Side-chain changes in a nanobody against Asgard Gar1

The site on Gar1, an H/ACA RNA-protein complex component from the Asgard group, poses a problem of mixed chemistry. Its strands present isoleucine, valine and tyrosine beside a loop where a methionine lies among charged residues. A binder has to cover nonpolar surface without stranding those charges away from water or a partner. All structures and outcomes described here are computed, not measured.

Target sequence: MERERIKKLGAVEYFTDLGHAIVHDPPKLPKIGSNVVTERMEHIGKIADIFGPVKSPYVSIRIKPQYKETIEVDTTLYVIDRKPPNVRQRKKSYSHKYSKAIKK

Starting nanobody sequence: QVQLVESGGGLVQAGGSLRLSCGASGTTFSPNAMGWYRQASGKQRELVASILGNTIADYADSVKGRFTISRDNAKNTVYLQMNSLKPEDTAVYYCKAGFVINDESYDYWGQGTQVTVSS

Here is the predicted structure of the unmutated complex.
């Protein structure tokens, strides 16, 4: 079973007028839509956009309403991979008819 | 159904050590994070230590330098090494496992294990 990957995004630099958190120049570019968590595994939102200079991009994170008062400048954020690294395992699609549905 | 089973609690003299363990079962997914919380009689449950992934640990100030959180290679068991125990560490210790699956977050809790530190 492929392990889920946790990647450091970086510390919040500032917030936009819409309440998005901004992280500048992450070590590795995240995928838009990826889930964002704090060090304590608070599921605060998702990657919304990537913008700015190619060599020094900015990443925008849409913050859930319940976390707007909790997240501060300098809070370190992490990304959970949305898909496993081996997303193209065609043989799994044959056998996955027996997989259990993921519960909410 | 995810199940968390704590072990390793008990009675220990001040200055002693205990090692708590918690295994997660009933899931095909490894928890994205695991942690330990404690609740002393008459007090609110508080975070003791958490580990995101396998390496990103955070600790309550009251336990830094004395307690160490870690996970096994399979990431389905979490440990809390408690050294230099004090009477104020007396509490029920709860294991927590956190998941993010299909953009939804899930938290599961163990039933707790008593740690009592005598002076």
């Amino acid at each position: 079973m492929e392990r889920e990957r946790i990647k450091k995004l970086g510390a919040v630099e500032y917030f936009t007028d819409l309440g998005h958190a901004i992280v500048h120049d992450p070590p590795k570019l995240p995928k838009i839509g990826s889930n964002v968590v704090t060090e304590r595994m608070e599921h605060i939102g998702k990657i919304a956009d990537i913008f700015g200079p190619v060599k020094s991009p900015y990443v925008s994170i849409r913050i859930k309403p319940q976390y707007k008062e909790t997240i501060e400048v300098d809070t370190t954020l992490y990304v959970i991979d949305r898909k496993p690294p081996n997303v193209r395992q065609r043989k799994k699609s044959y056998s996955h008819k027996y997989s259990k549905a993921i519960k909410k | 159904q995810v199940q968390l089973v704590e072990s390793g609690g008990g009675l220990v003299q001040a200055g002693g050590s205990l090692r708590l363990s918690c295994g997660a079962s009933g899931t095909t997914f490894s928890p994205n994070a695991m942690g330990w919380y404690r609740q002393a009689s008459g007090k609110q449950r508080e975070l003791v230590a958490s580990i995101l992934g396998n390496t990103i640990a955070d600790y309550a100030d009251s336990v830094k330098g004395r307690f160490t959180i870690s996970r096994d290679n399979a990431k389905n068991t979490v440990y809390l090494q408690m050294n230099s125990l004090k009477p104020e560490d007396t509490a029920v210790y709860y294991c927590k496992a956190g998941f993010v699956i299909n953009d939804e977050s899930y938290d599961y809790w163990g039933q707790g294990t008593q740690v009592t530190v005598s002076s």

Numbering runs sequentially along each chain, not by an antibody scheme. Substitutions are always in the binder, and each variant is built on and compared with the reference, the best design so far.

Thr28Ile in CDR1 and Thr55Ser in CDR2 give a variant that underperforms the starting design in silico. Neither position holds a steady contact with Gar1 before or after. The binding pose shifts, but local contacts do not explain the result.

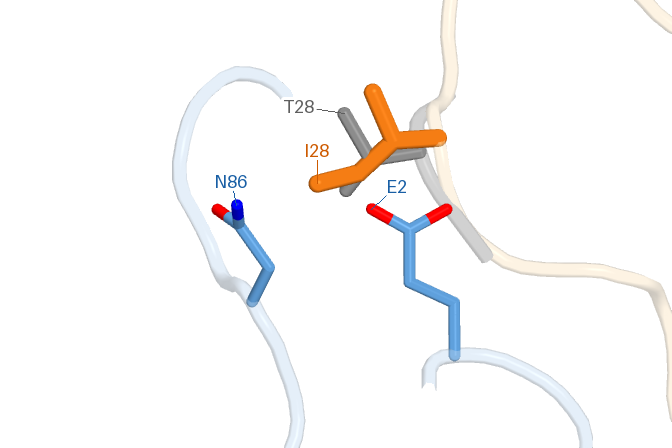
Thr28Ile is shown with the old side chain in gray, the new one in orange, and target Glu2 and Asn86 in blue. These views use one predicted model apiece and draw its polar contacts as dashes; only those that persist from model to model count as bonds in the text.

With Tyr59Leu in CDR2 and Val100Arg in CDR3, the nanobody underperforms by a wide margin and cannot be placed reliably. Tyr59 only grazes target Arg40, whereas Val100 rests against target Asn35, Met41, His43 and Ile80. A long, charged arginine may suit that partly nonpolar patch poorly, though its effect is not isolated.

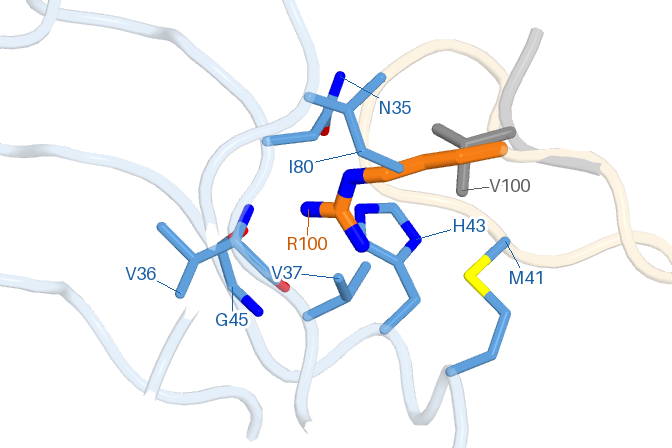
Val100Arg is overlaid on the earlier pose, with target Asn35, Met41, His43 and Ile80.

Asp58Leu and Tyr59His in CDR2, together with Val100Leu, outperform the reference in silico. Asp58 forms a salt bridge with target Arg40 but sits near the like charge of target Glu39. In the variant's different pose, Leu58 lies against target Glu39 and Tyr78, plausibly relieving that repulsion. His59 has no steady contact. Leu100 keeps target Asn35 and Ile80, leaves Met41 and His43, and reaches Arg82, adding a backbone hydrogen bond there. The credit cannot be divided, and all three substitutions enter the reference.

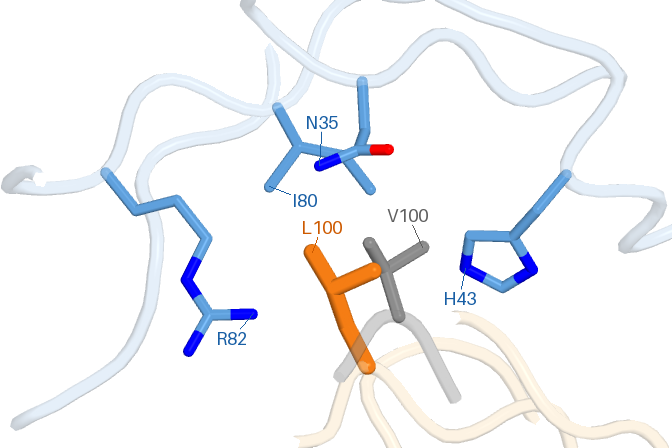
Val100Leu is shown with target Asn35, His43, Ile80 and Arg82.

Asn32Ala, alone in CDR1, underperforms. The asparagine hydrogen-bonds to target His43, while alanine only brushes target Glu4, Ile6 and His43. A methyl group cannot replace that bond, which probably contributes to the decline.

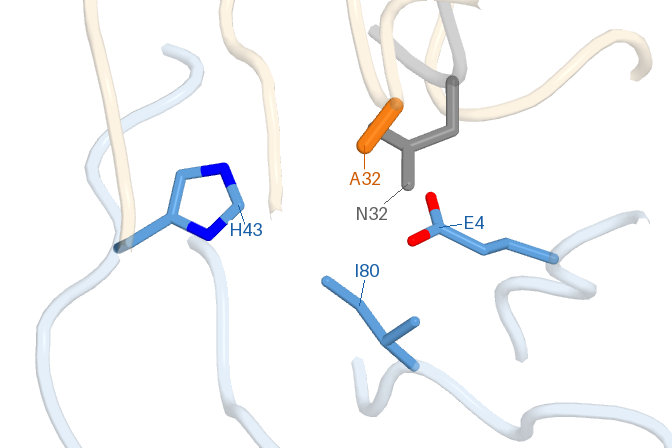
Asn32Ala is shown with target Glu4, His43 and Ile80.

The variant combining Asn32Gln with Leu100Asp and Asp107Ile in CDR3 underperforms in silico. Gln32 meets target Ile80 instead of bonding to His43, and Asp100 keeps none of the leucine's contacts. Ile107 gives up a hydrogen bond to target Tyr67 for a glancing touch on Met41. As the pose shifts, binder Ile101 gains target Val37 and Met41, but binder Tyr37 and Ser50 lose that methionine. The new contacts apparently do not repay the losses.

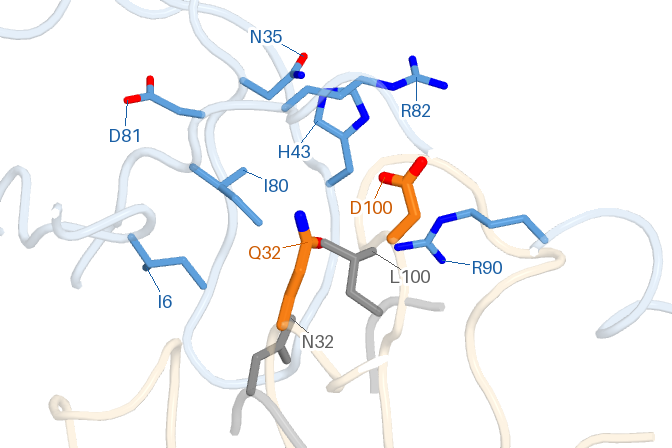
Asn32Gln and Leu100Asp are shown with target Asn35, His43, Ile80 and Arg82.

Ala33Gly in CDR1, with Leu100Val and Ser105Asp in CDR3, underperforms severely. Losing the methyl at position 33 leaves little contact with target Met41. Val100 touches target Asn35, His43 and Ile80, and Asp105 turns a hydrogen bond with target Lys64 into a salt bridge. The pose shifts, and binder Asn32 loses its bond to target His43. Thinner cover on the methionine and glycine's flexibility are possible causes; the added ion pair does not rescue the combination.

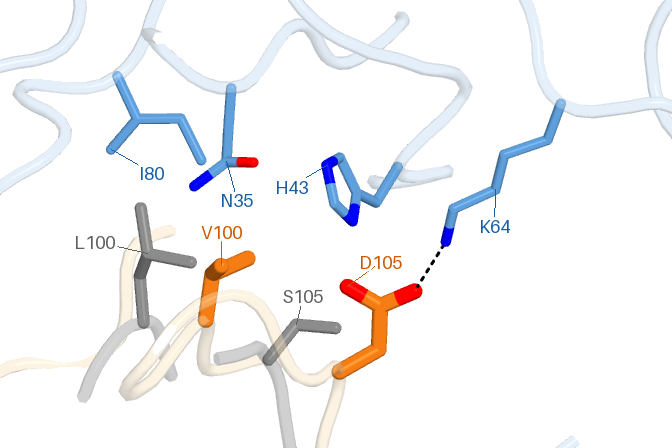
Leu100Val and Ser105Asp are shown with target Asn35, His43, Lys64 and Ile80.

Gly98Glu and Asp103Glu, both in CDR3, greatly underperform and yield no dependable pose. In the reference, Gly98 scarcely reaches target His43, while Asp103 hydrogen-bonds to target Asn35 and pairs with Lys46. Burying a new carboxylate at 98 could be costly, as could lengthening the one at 103.

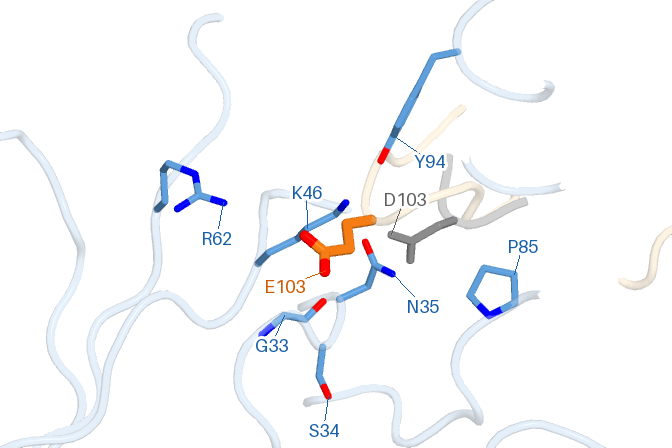
Asp103Glu is overlaid on the earlier pose, with target Asn35, Lys46 and Arg62.

Pairing Leu58Phe with Leu100Val produces a variant that outperforms in silico. Phe58 meets the same target residues as leucine, Glu39 and Tyr78, perhaps covering them better with its broad ring. Val100 retains only target Asn35. Elsewhere, binder Leu52 gains target Val37, and binder Lys96 moves its hydrogen bond from the backbone of target Arg40 to that of Met41. Neither substitution is tested alone. Both carry forward, returning position 100 to its starting valine.

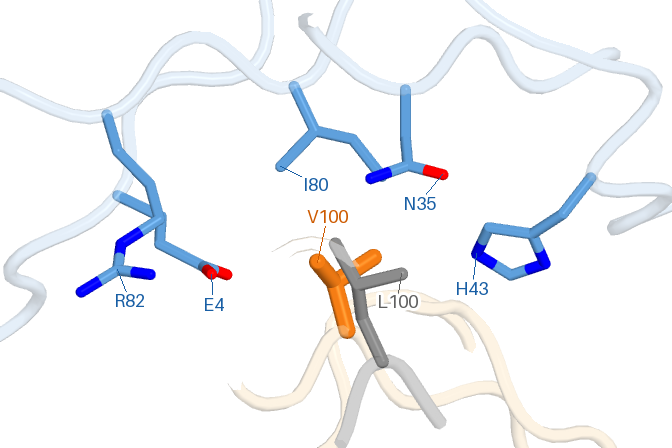
Leu100Val is shown with target Asn35, His43, Ile80 and Arg82.

Ser50Pro and Ile56Val in CDR2, plus Asp103Arg, underperform the new reference by a large margin. Proline stays against target Met41 but loses serine's hydrogen bond to the Glu39 backbone. The shorter Val56 keeps target Tyr78 and loses Ile6. Arg103 preserves backbone hydrogen bonds with target Asn35 and Lys46, yet puts a positive charge beside target Arg82, the aspartate's salt-bridge partner in this reference. Any of these could contribute.

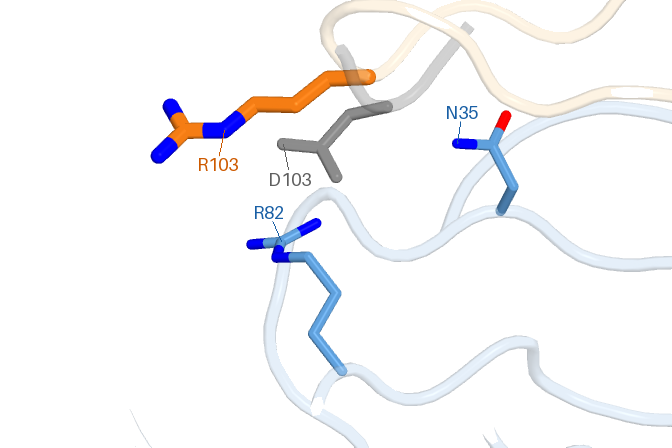
Asp103Arg is shown with target Asn35 and Arg82.

A variant carrying Ile56Leu and Asp107Phe underperforms heavily. Leu56 keeps target Ile6 and Tyr78 and adds Lys7. Phe107 lies against target Met41, giving up the aspartate's hydrogen bond to His43. In the shifted pose, binder Asn32 and Lys96 also lose their hydrogen bonds, suggesting that added nonpolar contact is a poor trade for these polar links.

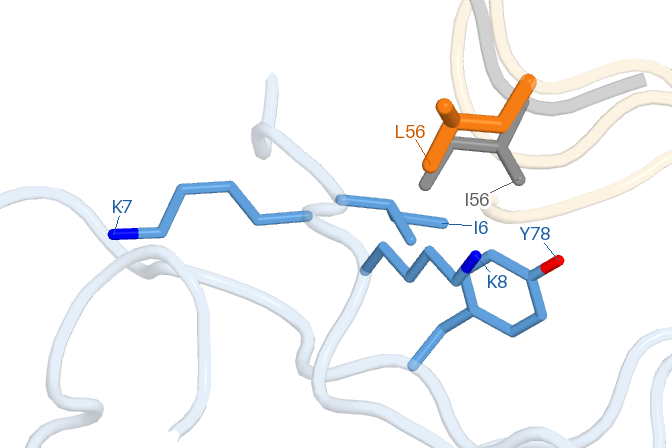
Ile56Leu is shown with target Ile6, Lys7, Lys8 and Tyr78.

On its own, Asn32Leu underperforms in silico. Leucine maintains contact with target Ile80 and adds Arg5, but its side chain cannot hydrogen-bond to His43. Binder Asp107 loses its bond to that histidine too. Taken with the alanine result, this suggests that the small polar amide serves better here than a hydrocarbon.

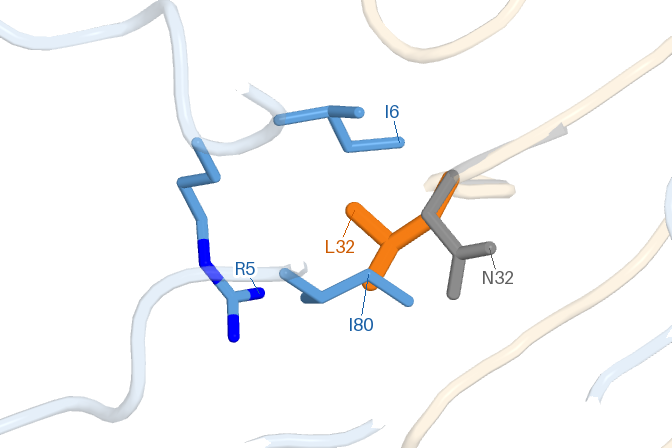
Asn32Leu is shown with target Arg5, Ile6 and Ile80.

The single CDR2 substitution Leu52Ser underperforms drastically, leaving no trustworthy pose. Leu52 spans target Ile6, Val37, Met41 and Tyr78, a hydrophobic patch joining the strands to the loop. Serine is probably too short and polar to cover it. With nothing else changed, the loss traces to this position.

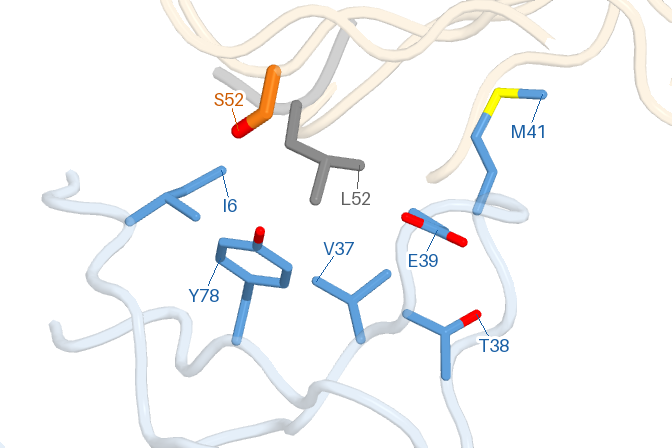
Leu52Ser is overlaid on the earlier pose, with target Ile6, Val37, Met41 and Tyr78.

The single CDR3 substitution Gly98Phe outperforms in silico and becomes the reference. Where glycine only skims target His43, phenylalanine lies against Val37, Met41, Glu42 and His43, apparently filling unused space along the target loop. The pose adjusts, and binder Val100 regains target Ile80. Binder Asn32 loses its bond to target His43, so that bond is dispensable in this arrangement. The contrast with the earlier glutamate variant fits a preference for uncharged bulk, although that variant also changes position 103.

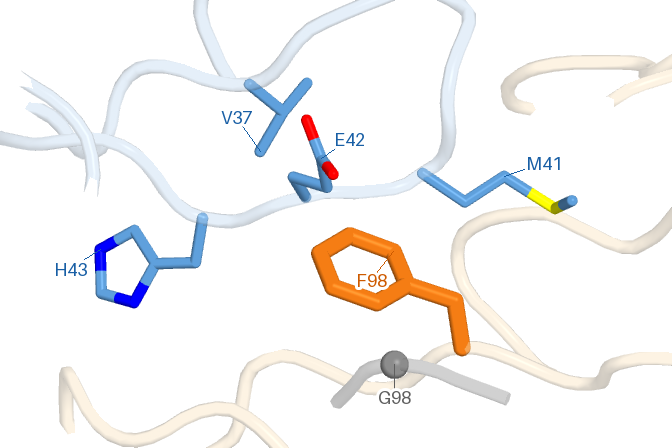
Gly98Phe is shown with target Val37, Met41, Glu42 and His43.

Together, Thr28Ile, Phe58Tyr and Asp107Asn underperform sharply, and no reliable pose emerges. In the reference, Phe58 rests on target Glu39, while Thr28 and Asp107 only graze target Met1 and Met41, respectively. These sparse contacts do not explain so large a loss.

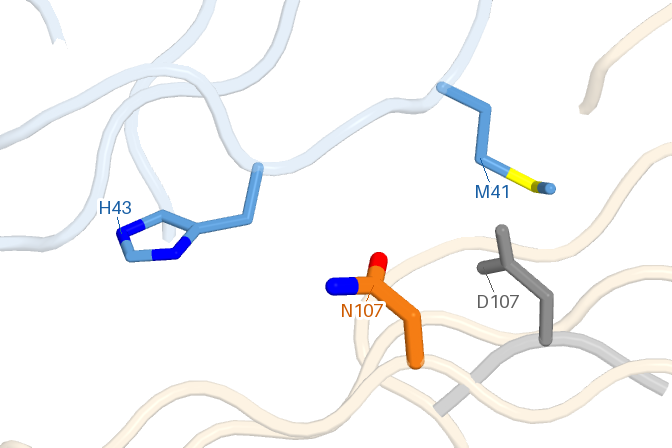
Asp107Asn is shown with target Met41 and His43.

Asn32Tyr, joined by Lys96Tyr and Val100Ile in CDR3, underperforms by a wide margin. Tyr32 gains a hydrogen bond to target Glu4, but Tyr96 loses lysine's bond to the target Met41 backbone, and Ile100 loses target Ile80. The pose shifts, taking binder Phe98 off target Met41 and Glu42. The bulkier side chains may collectively disturb the fit around the loop.

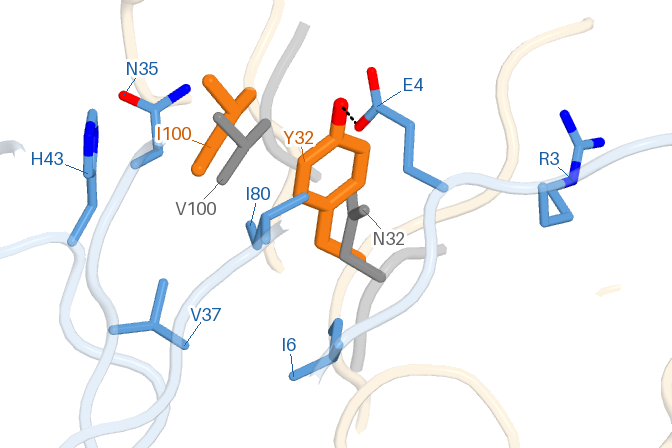
Val100Ile and Asn32Tyr are shown with target Glu4, Asn35, His43 and Ile80.

With Phe29Tyr and Gly35Ser in CDR1 and Ser50Thr, the variant greatly underperforms in silico. Positions 29 and 35 lose their faint contacts with target Met1 and Met41, respectively. Thr50 still touches target Met41 but, despite having a hydroxyl, no longer bonds to the Glu39 backbone. The pose shifts, and binder framework residue Tyr37 loses both target Met41 and its bond to the Arg40 backbone. This region may have little room for extra atoms.

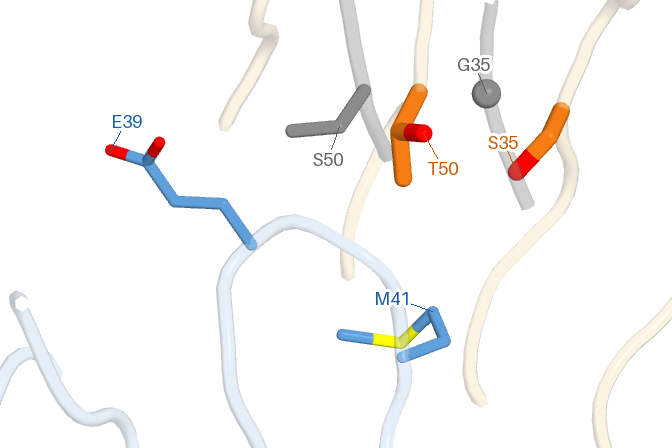
Ser50Thr and Gly35Ser are shown with target Glu39 and Met41.

The best design overall is the Gly98Phe variant, which differs from the start by Asp58Phe, Tyr59His and Gly98Phe. It far outperforms the starting nanobody in silico, and its interface is predicted with confidence.

Final sequence: QVQLVESGGGLVQAGGSLRLSCGASGTTFSPNAMGWYRQASGKQRELVASILGNTIAFHADSVKGRFTISRDNAKNTVYLQMNSLKPEDTAVYYCKAFFVINDESYDYWGQGTQVTVSS

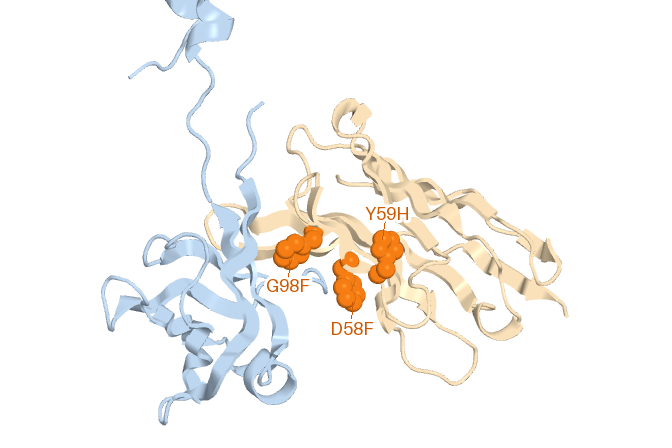
The final complex shows Gar1 in pale blue and the nanobody in pale orange, with side chains that differ from the start as orange spheres.

The predictions favor a binder that surrounds target Met41 while hydrogen-bonding to the backbone of its loop. Binder Ala33, Tyr37, Ser50, Lys96 and Phe98 all contact the methionine, and Ser50, Tyr37 and Lys96 bond to the backbones of target Glu39, Arg40 and Met41, respectively. The clearest evidence, from single substitutions, supports an aromatic ring at binder position 98, a hydrophobic leucine at 52, and asparagine over alanine or leucine at 32.

Combined substitutions suggest the rest less firmly: isoleucine at 56 against target Ile6 and Tyr78, phenylalanine at 58 beside target Glu39, a compact nonpolar residue at 100, and aspartate at 103 facing target Asn35 and Lys46. The predictions disfavor variants that put charge at binder positions 98 or 100, reverse the charge at 103, replace Asp107, or sacrifice the hydrogen bonds from 50 and 96 to the target backbone, even when new contacts appear elsewhere.